# Mutating a nanobody against a DUF3310 domain-containing protein

A phenylalanine stood out on the helical face of the target, a DUF3310 domain-containing protein, where it offered an aromatic ring amid many acidic side chains. The binder was a 121-residue nanobody (VHH) modelled against this face.

Target sequence: MGGEHYRSPVQHWDYVELNGLRYTEGCATKYATRNRKKHEDPRQDLEKAIHYVEKVQDLYRNGVLLPRSAPVAITPDAFAAANGLTEDEAEVVRLLTFWESDPELTAALNLLRKMIEEVGA

Starting nanobody: QVQLVESGGGLVQAGGSLRLSCAASGFTSRKAIIWWYRQAPGKEREWVAAISLAIGFTWYADSVKGRFTISRDNAKNTVYLQMNSLKPEDTAVYYCNVKPYLDDGGAGRYWGQGTQVTVSA

Predicted complex (target, then binder):
Amino acid sequence: MGGEHYRSPVQHWDYVELNGLRYTEGCATKYATRNRKKHEDPRQDLEKAIHYVEKVQDLYRNGVLLPRSAPVAITPDAFAAANGLTEDEAEVVRLLTFWESDPELTAALNLLRKMIEEVGA
Amino acid sequence: QVQLVESGGGLVQAGGSLRLSCAASGFTSRKAIIWWYRQAPGKEREWVAAISLAIGFTWYADSVKGRFTISRDNAKNTVYLQMNSLKPEDTAVYYCNVKPYLDDGGAGRYWGQGTQVTVSA
Repeated sequence: MGGEHYRSPVQHWDYVELNGLRYTEGCATKYATRNRKKHEDPRQDLEKAIHYVEKVQDLYRNGVLLPRSAPVAITPDAFAAANGLTEDEAEVVRLLTFWESDPELTAALNLLRKMIEEVGA
Repeated sequence: QVQLVESGGGLVQAGGSLRLSCAASGFTSRKAIIWWYRQAPGKEREWVAAISLAIGFTWYADSVKGRFTISRDNAKNTVYLQMNSLKPEDTAVYYCNVKPYLDDGGAGRYWGQGTQVTVSA
């Protein structure tokens, strides 16, 4: 193999698959970290992220989805560094990766809402 | 070792104020969240407030919003919960906890021993 100079960055797909994130967590983290990619409306991606976090919370409250218990293969901080995430984005990824309770999901929602407000400022 | 020590609890009349402290030590990540929970006799533990040490963002449960304020003093590694306009319903043991988001990809949660707050009618 070539040297480390040819390694791909850590992509969101790698983060999801190697850490065992479920569909809703994967979509939530995808949309929370995509808004810097020159979309027509960065708020649309953040609103999608909110909707997926609300779904995680609903599934948890109904006993359908349990928190993940296994250690991750790729840490949120390594993913954040590889993708140039802001501190707010990194915090959302940490919350959505390691949540184990309803208040942690609520914290992610509140942070995403703050991020939307800052786009309008 | 991660250690959390709560202090500042006591007896206060309705309408009064108290300030709780959570002194934290034994972890080096500034990407942790400090959480306040409370538990009244015969009830489940409930979340009250939180602060992100990474970004300084704060979150509150609806039942305390506008009355309680969480803050931090990084020089003392201490988080405070200022509780104003106290009601008898705020009577509980108050706990702080932390998830330091360990570098090995795991996330431990560490609890203090708690401090009693009693609000008399």

All structures and binding outcomes here came from computation, and none was measured. Residues were numbered sequentially along each chain, without an antibody numbering scheme.

The phenylalanine, target F98, initially lay against the nanobody's CDR3, while CDR1 and CDR2 met the helices around target E91 and L111. Each step mutated the running best, at first the starting design, and was compared with it.

## Step 1. R to Y at position 109

Binder R109, in CDR3, formed salt bridges with target E100 and E104. Changing it to Y was predicted to yield a far looser binder, and the starting design remained the running best.

The variant had no reliable pose. Tyrosine is bulky and neutral, so it probably could not replace a positive charge beside these glutamates.

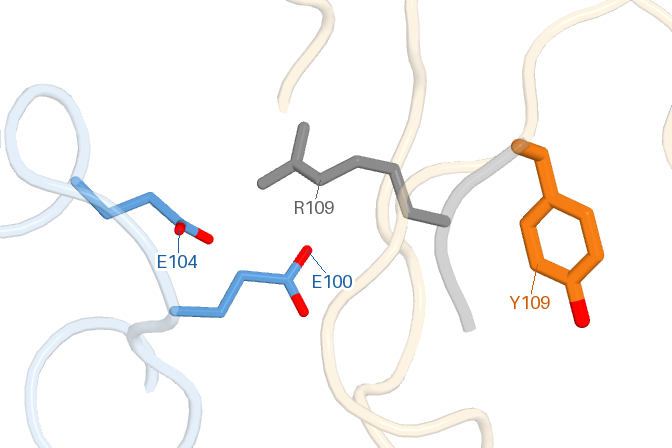
R to Y at position 109, overlaid on the earlier design's pose near target E100 and E104, with the old side chain gray, the new one orange and target residues blue. Here and below, any dashes link polar atoms that lie close in one sampled model; the description keeps to bonds found in a majority of the models.

## Step 2. A to S at position 54 and G to A at position 106

Binder A54, in CDR2, grazed target E91 and R94, while G106, in CDR3, brushed target P71 and F98. With both mutated, predicted engagement of the target intensified, and the variant became the running best.

S54 hydrogen-bonded to E91 and R94. A106 made no consistent contact, and binder K31 stopped packing against target D77. A hydroxyl can both donate and accept hydrogen bonds, which suits a place between an acid and a base. That made serine a plausible source of the gain, although neither mutation was tested alone.

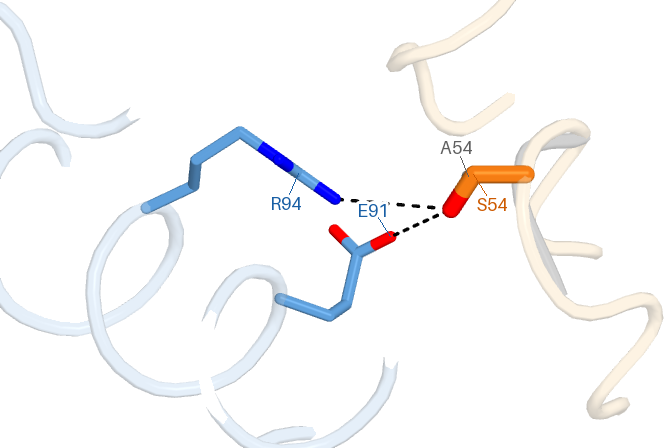
A to S at position 54, with target E91 and R94.

## Step 3. R to N at position 109

Binder R109 still paired with target E100 and E104. The binder bearing N here was expected to stick far worse than the running best and was set aside.

N109 hydrogen-bonded to E100, but the salt bridges were gone, as was the bond from binder K99 to the backbone of target F98. Together with the tyrosine result, this suggested that the acidic patch needed arginine's charge and reach, beyond mere polarity.

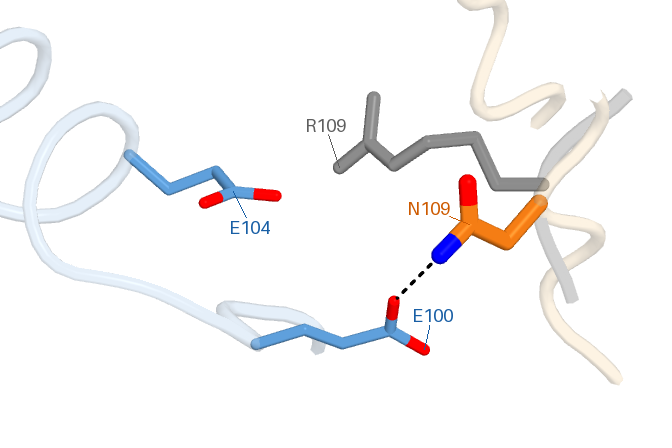
R to N at position 109, with target E100 and E104.

## Step 4. K to L at position 31

Binder K31, in CDR1, rested against target R94, bringing like charges close together. Replacing it with L gave a much looser binder in the prediction, so lysine stayed.

No dependable pose emerged. Leucine removed the apparent repulsion, but also any attraction to nearby target D77, lysine's salt-bridge partner in the starting design. That attraction may have mattered more.

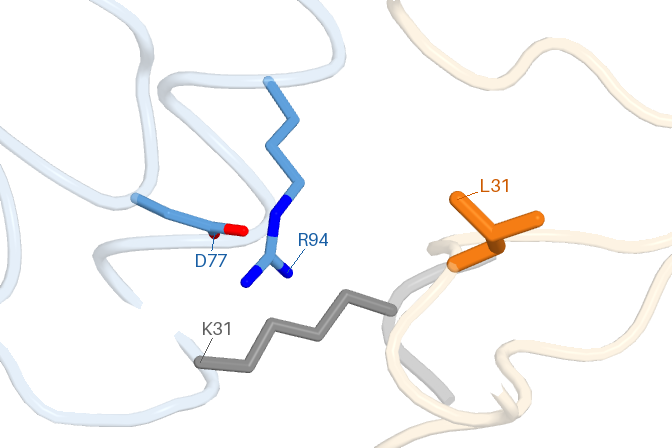
K to L at position 31, with target D77 and R94.

## Step 5. S to T at position 52

Binder S52, in CDR2, hydrogen-bonded to target E91. Computed engagement by the T variant waned sharply, and the running best was unchanged.

The complex could not be modelled with confidence. Threonine keeps the hydroxyl, but its extra methyl group may have crowded the site or turned the hydroxyl away from E91.

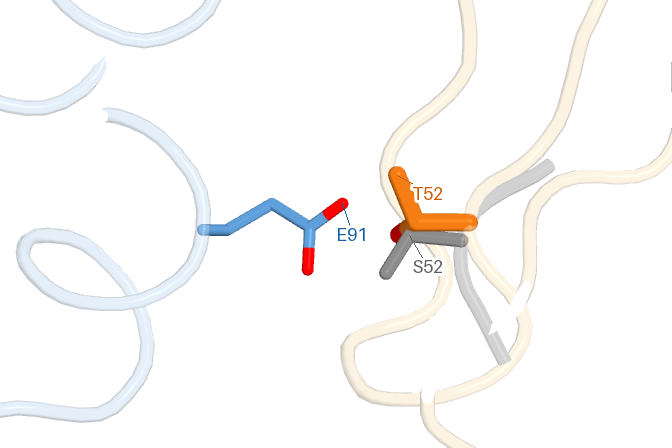
S to T at position 52, with target E91.

## Step 6. S to G at position 52

The same serine, with its bond to target E91, was next changed to G. This binder was predicted to stick far worse than the running best and was dropped.

Its pose was also uncertain. Glycine has no hydroxyl to offer and loosens the backbone. Taken with threonine, it implied that the position needed a hydrogen bond delivered from a very small side chain.

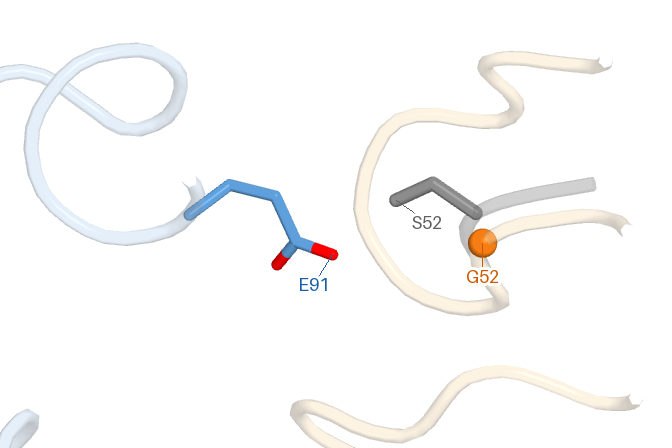
S to G at position 52, with target E91.

## Step 7. G to D at position 105

Binder G105, in CDR3, only skimmed target P71 and F98 at this stage. Introducing D yielded a far weaker predicted binder, which was not kept.

The model found no convincing placement. A carboxylate would be poorly accommodated beside proline and phenylalanine, and the loop may also have depended on glycine's flexibility.

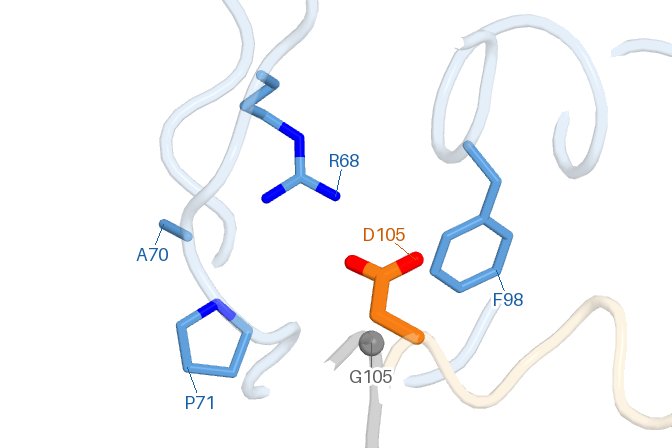
G to D at position 105, with target R68, A70, P71 and F98.

## Step 8. S to N at position 54 and I to T at position 55

In CDR2, binder S54 hydrogen-bonded to target E91 and R94, and I55 packed against target E87, E91 and L111. Modelled engagement by the double variant fell steeply, and both mutations were discarded.

There was no trustworthy pose to inspect. Asparagine might have been too long for serine's bonds, while threonine offered less nonpolar surface to L111. Either or both could have caused the loss.

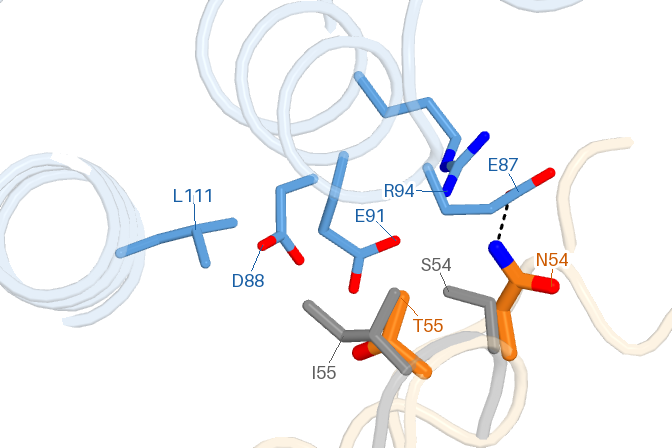
S to N at position 54 and I to T at position 55, with target E87, D88, E91, R94 and L111.

## Step 9. Y to E at position 101

Binder Y101, in CDR3, lay against target R94 and F98. With E in its place, the binder was expected to hold on far less well than the running best, so tyrosine was retained.

The binding arrangement was left unresolved. Glutamate could in principle pair with R94, but it lacks the broad ring that packs well against arginine and phenylalanine, the likely reason for the loss.

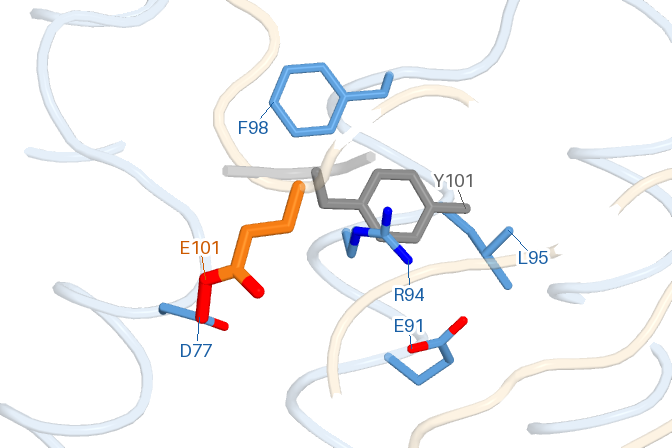
Y to E at position 101, with target D77, E91, R94, L95 and F98.

## Step 10. G to K at position 105

Binder G105, still in light contact with target P71 and F98, was changed to K. The mutation was computed to yield a far looser binder and was not carried forward.

Again the pose was unreliable. Since both charges had fared badly, the trouble probably lay in limited room, loop shape or a nonpolar setting, whatever the sign of the charge.

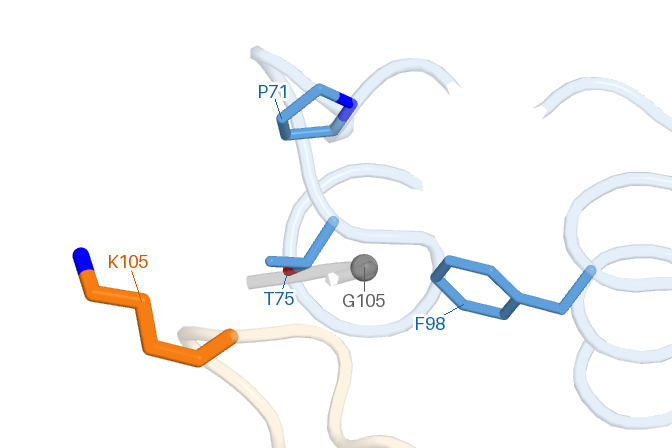
G to K at position 105, overlaid on the earlier design's pose, with target P71, T75 and F98.

## Step 11. G to E at position 108

Binder G108, in CDR3, had no lasting contact with the target. Predicted engagement by the E variant intensified greatly, and it became the running best.

E108 made no lasting contact either. Elsewhere, binder Y101 gained packing against target P76 and D77 and a hydrogen bond to D77, while binder K99 lost its salt bridge to target E104. Replacing a flexible glycine may have settled CDR3 into a more favorable shape, though the contacts did not establish this.

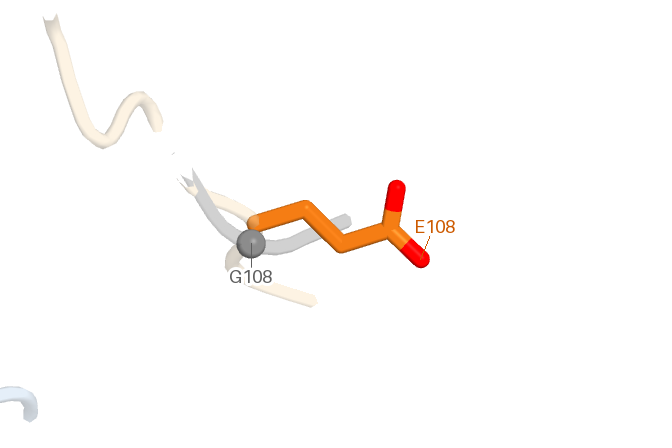
G to E at position 108, with no target residue near enough to be drawn.

## Step 12. P to L at position 100

Binder P100 sat between K99 and Y101 in CDR3, without steady contact of its own. The binder bearing L was predicted to stick better than the running best and took its place.

L100 also stayed off the target, but salt bridges returned between binder K31 and target D77 and between binder K99 and target E104. K99 stopped packing against target E100, and Y101 gave up its P76 contact and its hydrogen bond to D77. Removing proline's backbone constraint perhaps let the loop adjust in favor of the charge pairs.

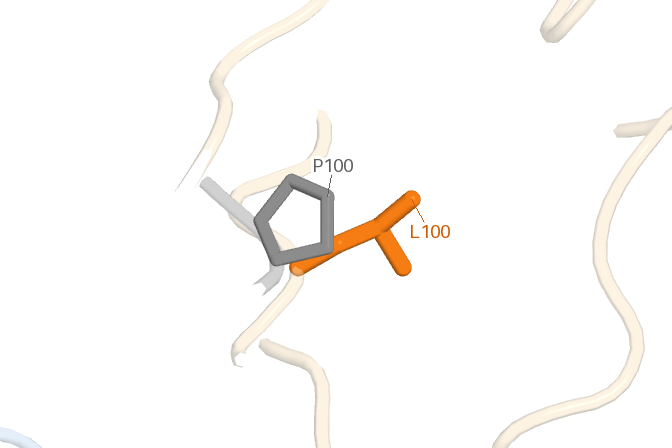
P to L at position 100, with no target residue within drawing range.

## Step 13. D to E at position 103

Binder D103, in CDR3, made only glancing contact with target T75. Lengthening it to E yielded a binder about equivalent in predicted strength, and the running best stood.

E103 touched T75 just as lightly. The same charge at the edge of the interface apparently changed little.

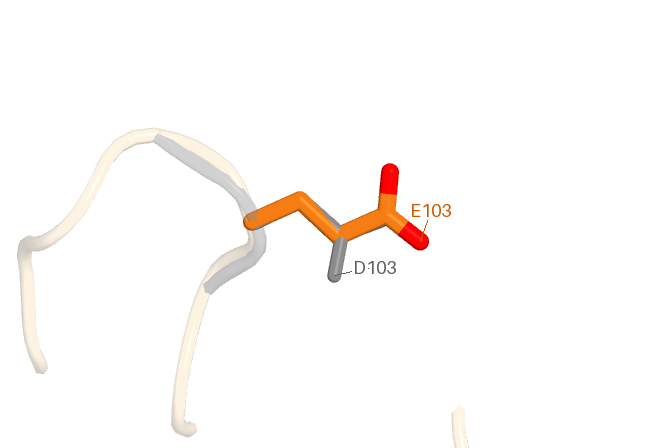
D to E at position 103, with no target residue close enough to appear.

## Step 14. Y to V at position 101 and G to A at position 105

Binder Y101 packed against target R94 and F98, and G105 now shared a backbone hydrogen bond with target V72. Expected engagement by the double variant waned markedly, and neither mutation was kept.

V101 touched F98 but no longer R94. A105 preserved the backbone bond and added packing on V72, and binder K99 regained packing on target E100. However, binder K31 lost its salt bridge to target D77, and binder S54 its bond to R94. Losing the aromatic ring was a plausible cause, consistent with step 9, but alanine's share could not be separated.

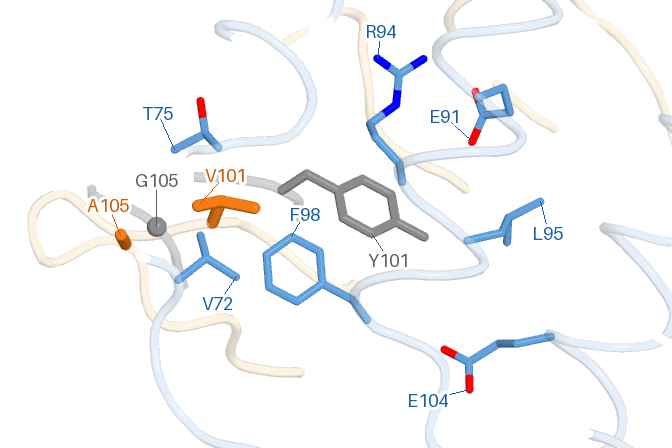
Y to V at position 101 and G to A at position 105, with target V72, T75, E91, R94, L95, F98 and E104.

## Step 15. K to E at position 31

Binder K31 packed against target D77 and formed a salt bridge with it, while lying near the positive target R94. The binder bearing E was modelled as sticking far worse than the running best and was set aside.

E31 packed against D77 and R94, but formed no salt bridge and placed its negative charge beside D77. As with leucine, the result suggested that complementing D77 mattered more than avoiding R94.

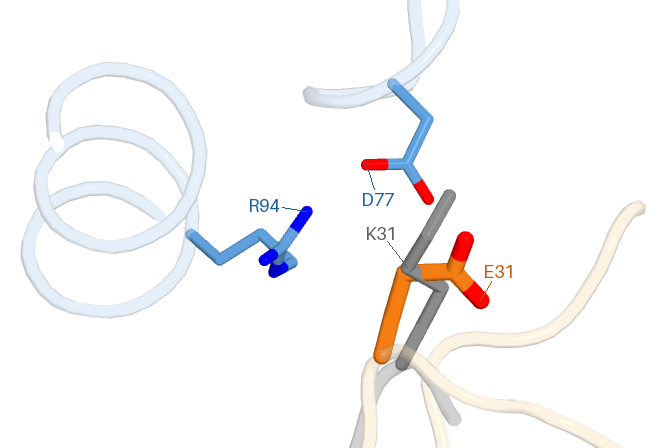
K to E at position 31, with target D77 and R94.

## The resulting design

The overall best came from step 12. It carried A to S at position 54, P to L at position 100, G to A at position 106 and G to E at position 108. It had a confidently modelled interface and was predicted to bind far better than the starting nanobody.

Final sequence: QVQLVESGGGLVQAGGSLRLSCAASGFTSRKAIIWWYRQAPGKEREWVAAISLSIGFTWYADSVKGRFTISRDNAKNTVYLQMNSLKPEDTAVYYCNVKLYLDDGAAERYWGQGTQVTVSA

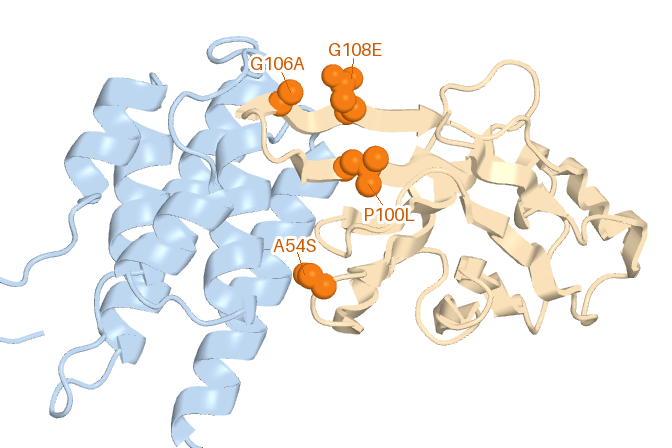
The whole final complex, with the target pale blue, the binder pale orange and side chains that differ from the start as orange spheres.

## What this target wants from a binder

The predictions favored positive side chains opposite the target's acids: binder K31 at D77, and binder R109, alongside the unmutated K99, at E100 and E104. They favored small hydroxyls facing target E91, clearly at binder position 52 and tentatively at 54, and an aromatic residue at binder position 101 against target R94 and F98.

Nonpolar packing completed the modelled interface. Binder I33 met target L95, I55 and F57 met target L111, W35 and W47 met target P103, and W59 met target A107 and N110. None of these was tested individually.

The predictions argued against removing the positive charge at binder position 31 or 109, even small size changes at 52, losing the ring at 101, and charged side chains at 105, where glycine lay close to the target's backbone. They favored E108 and L100 in CDR3, neither in steady contact, suggesting that residues which shape the loop can matter as well as those that touch the target.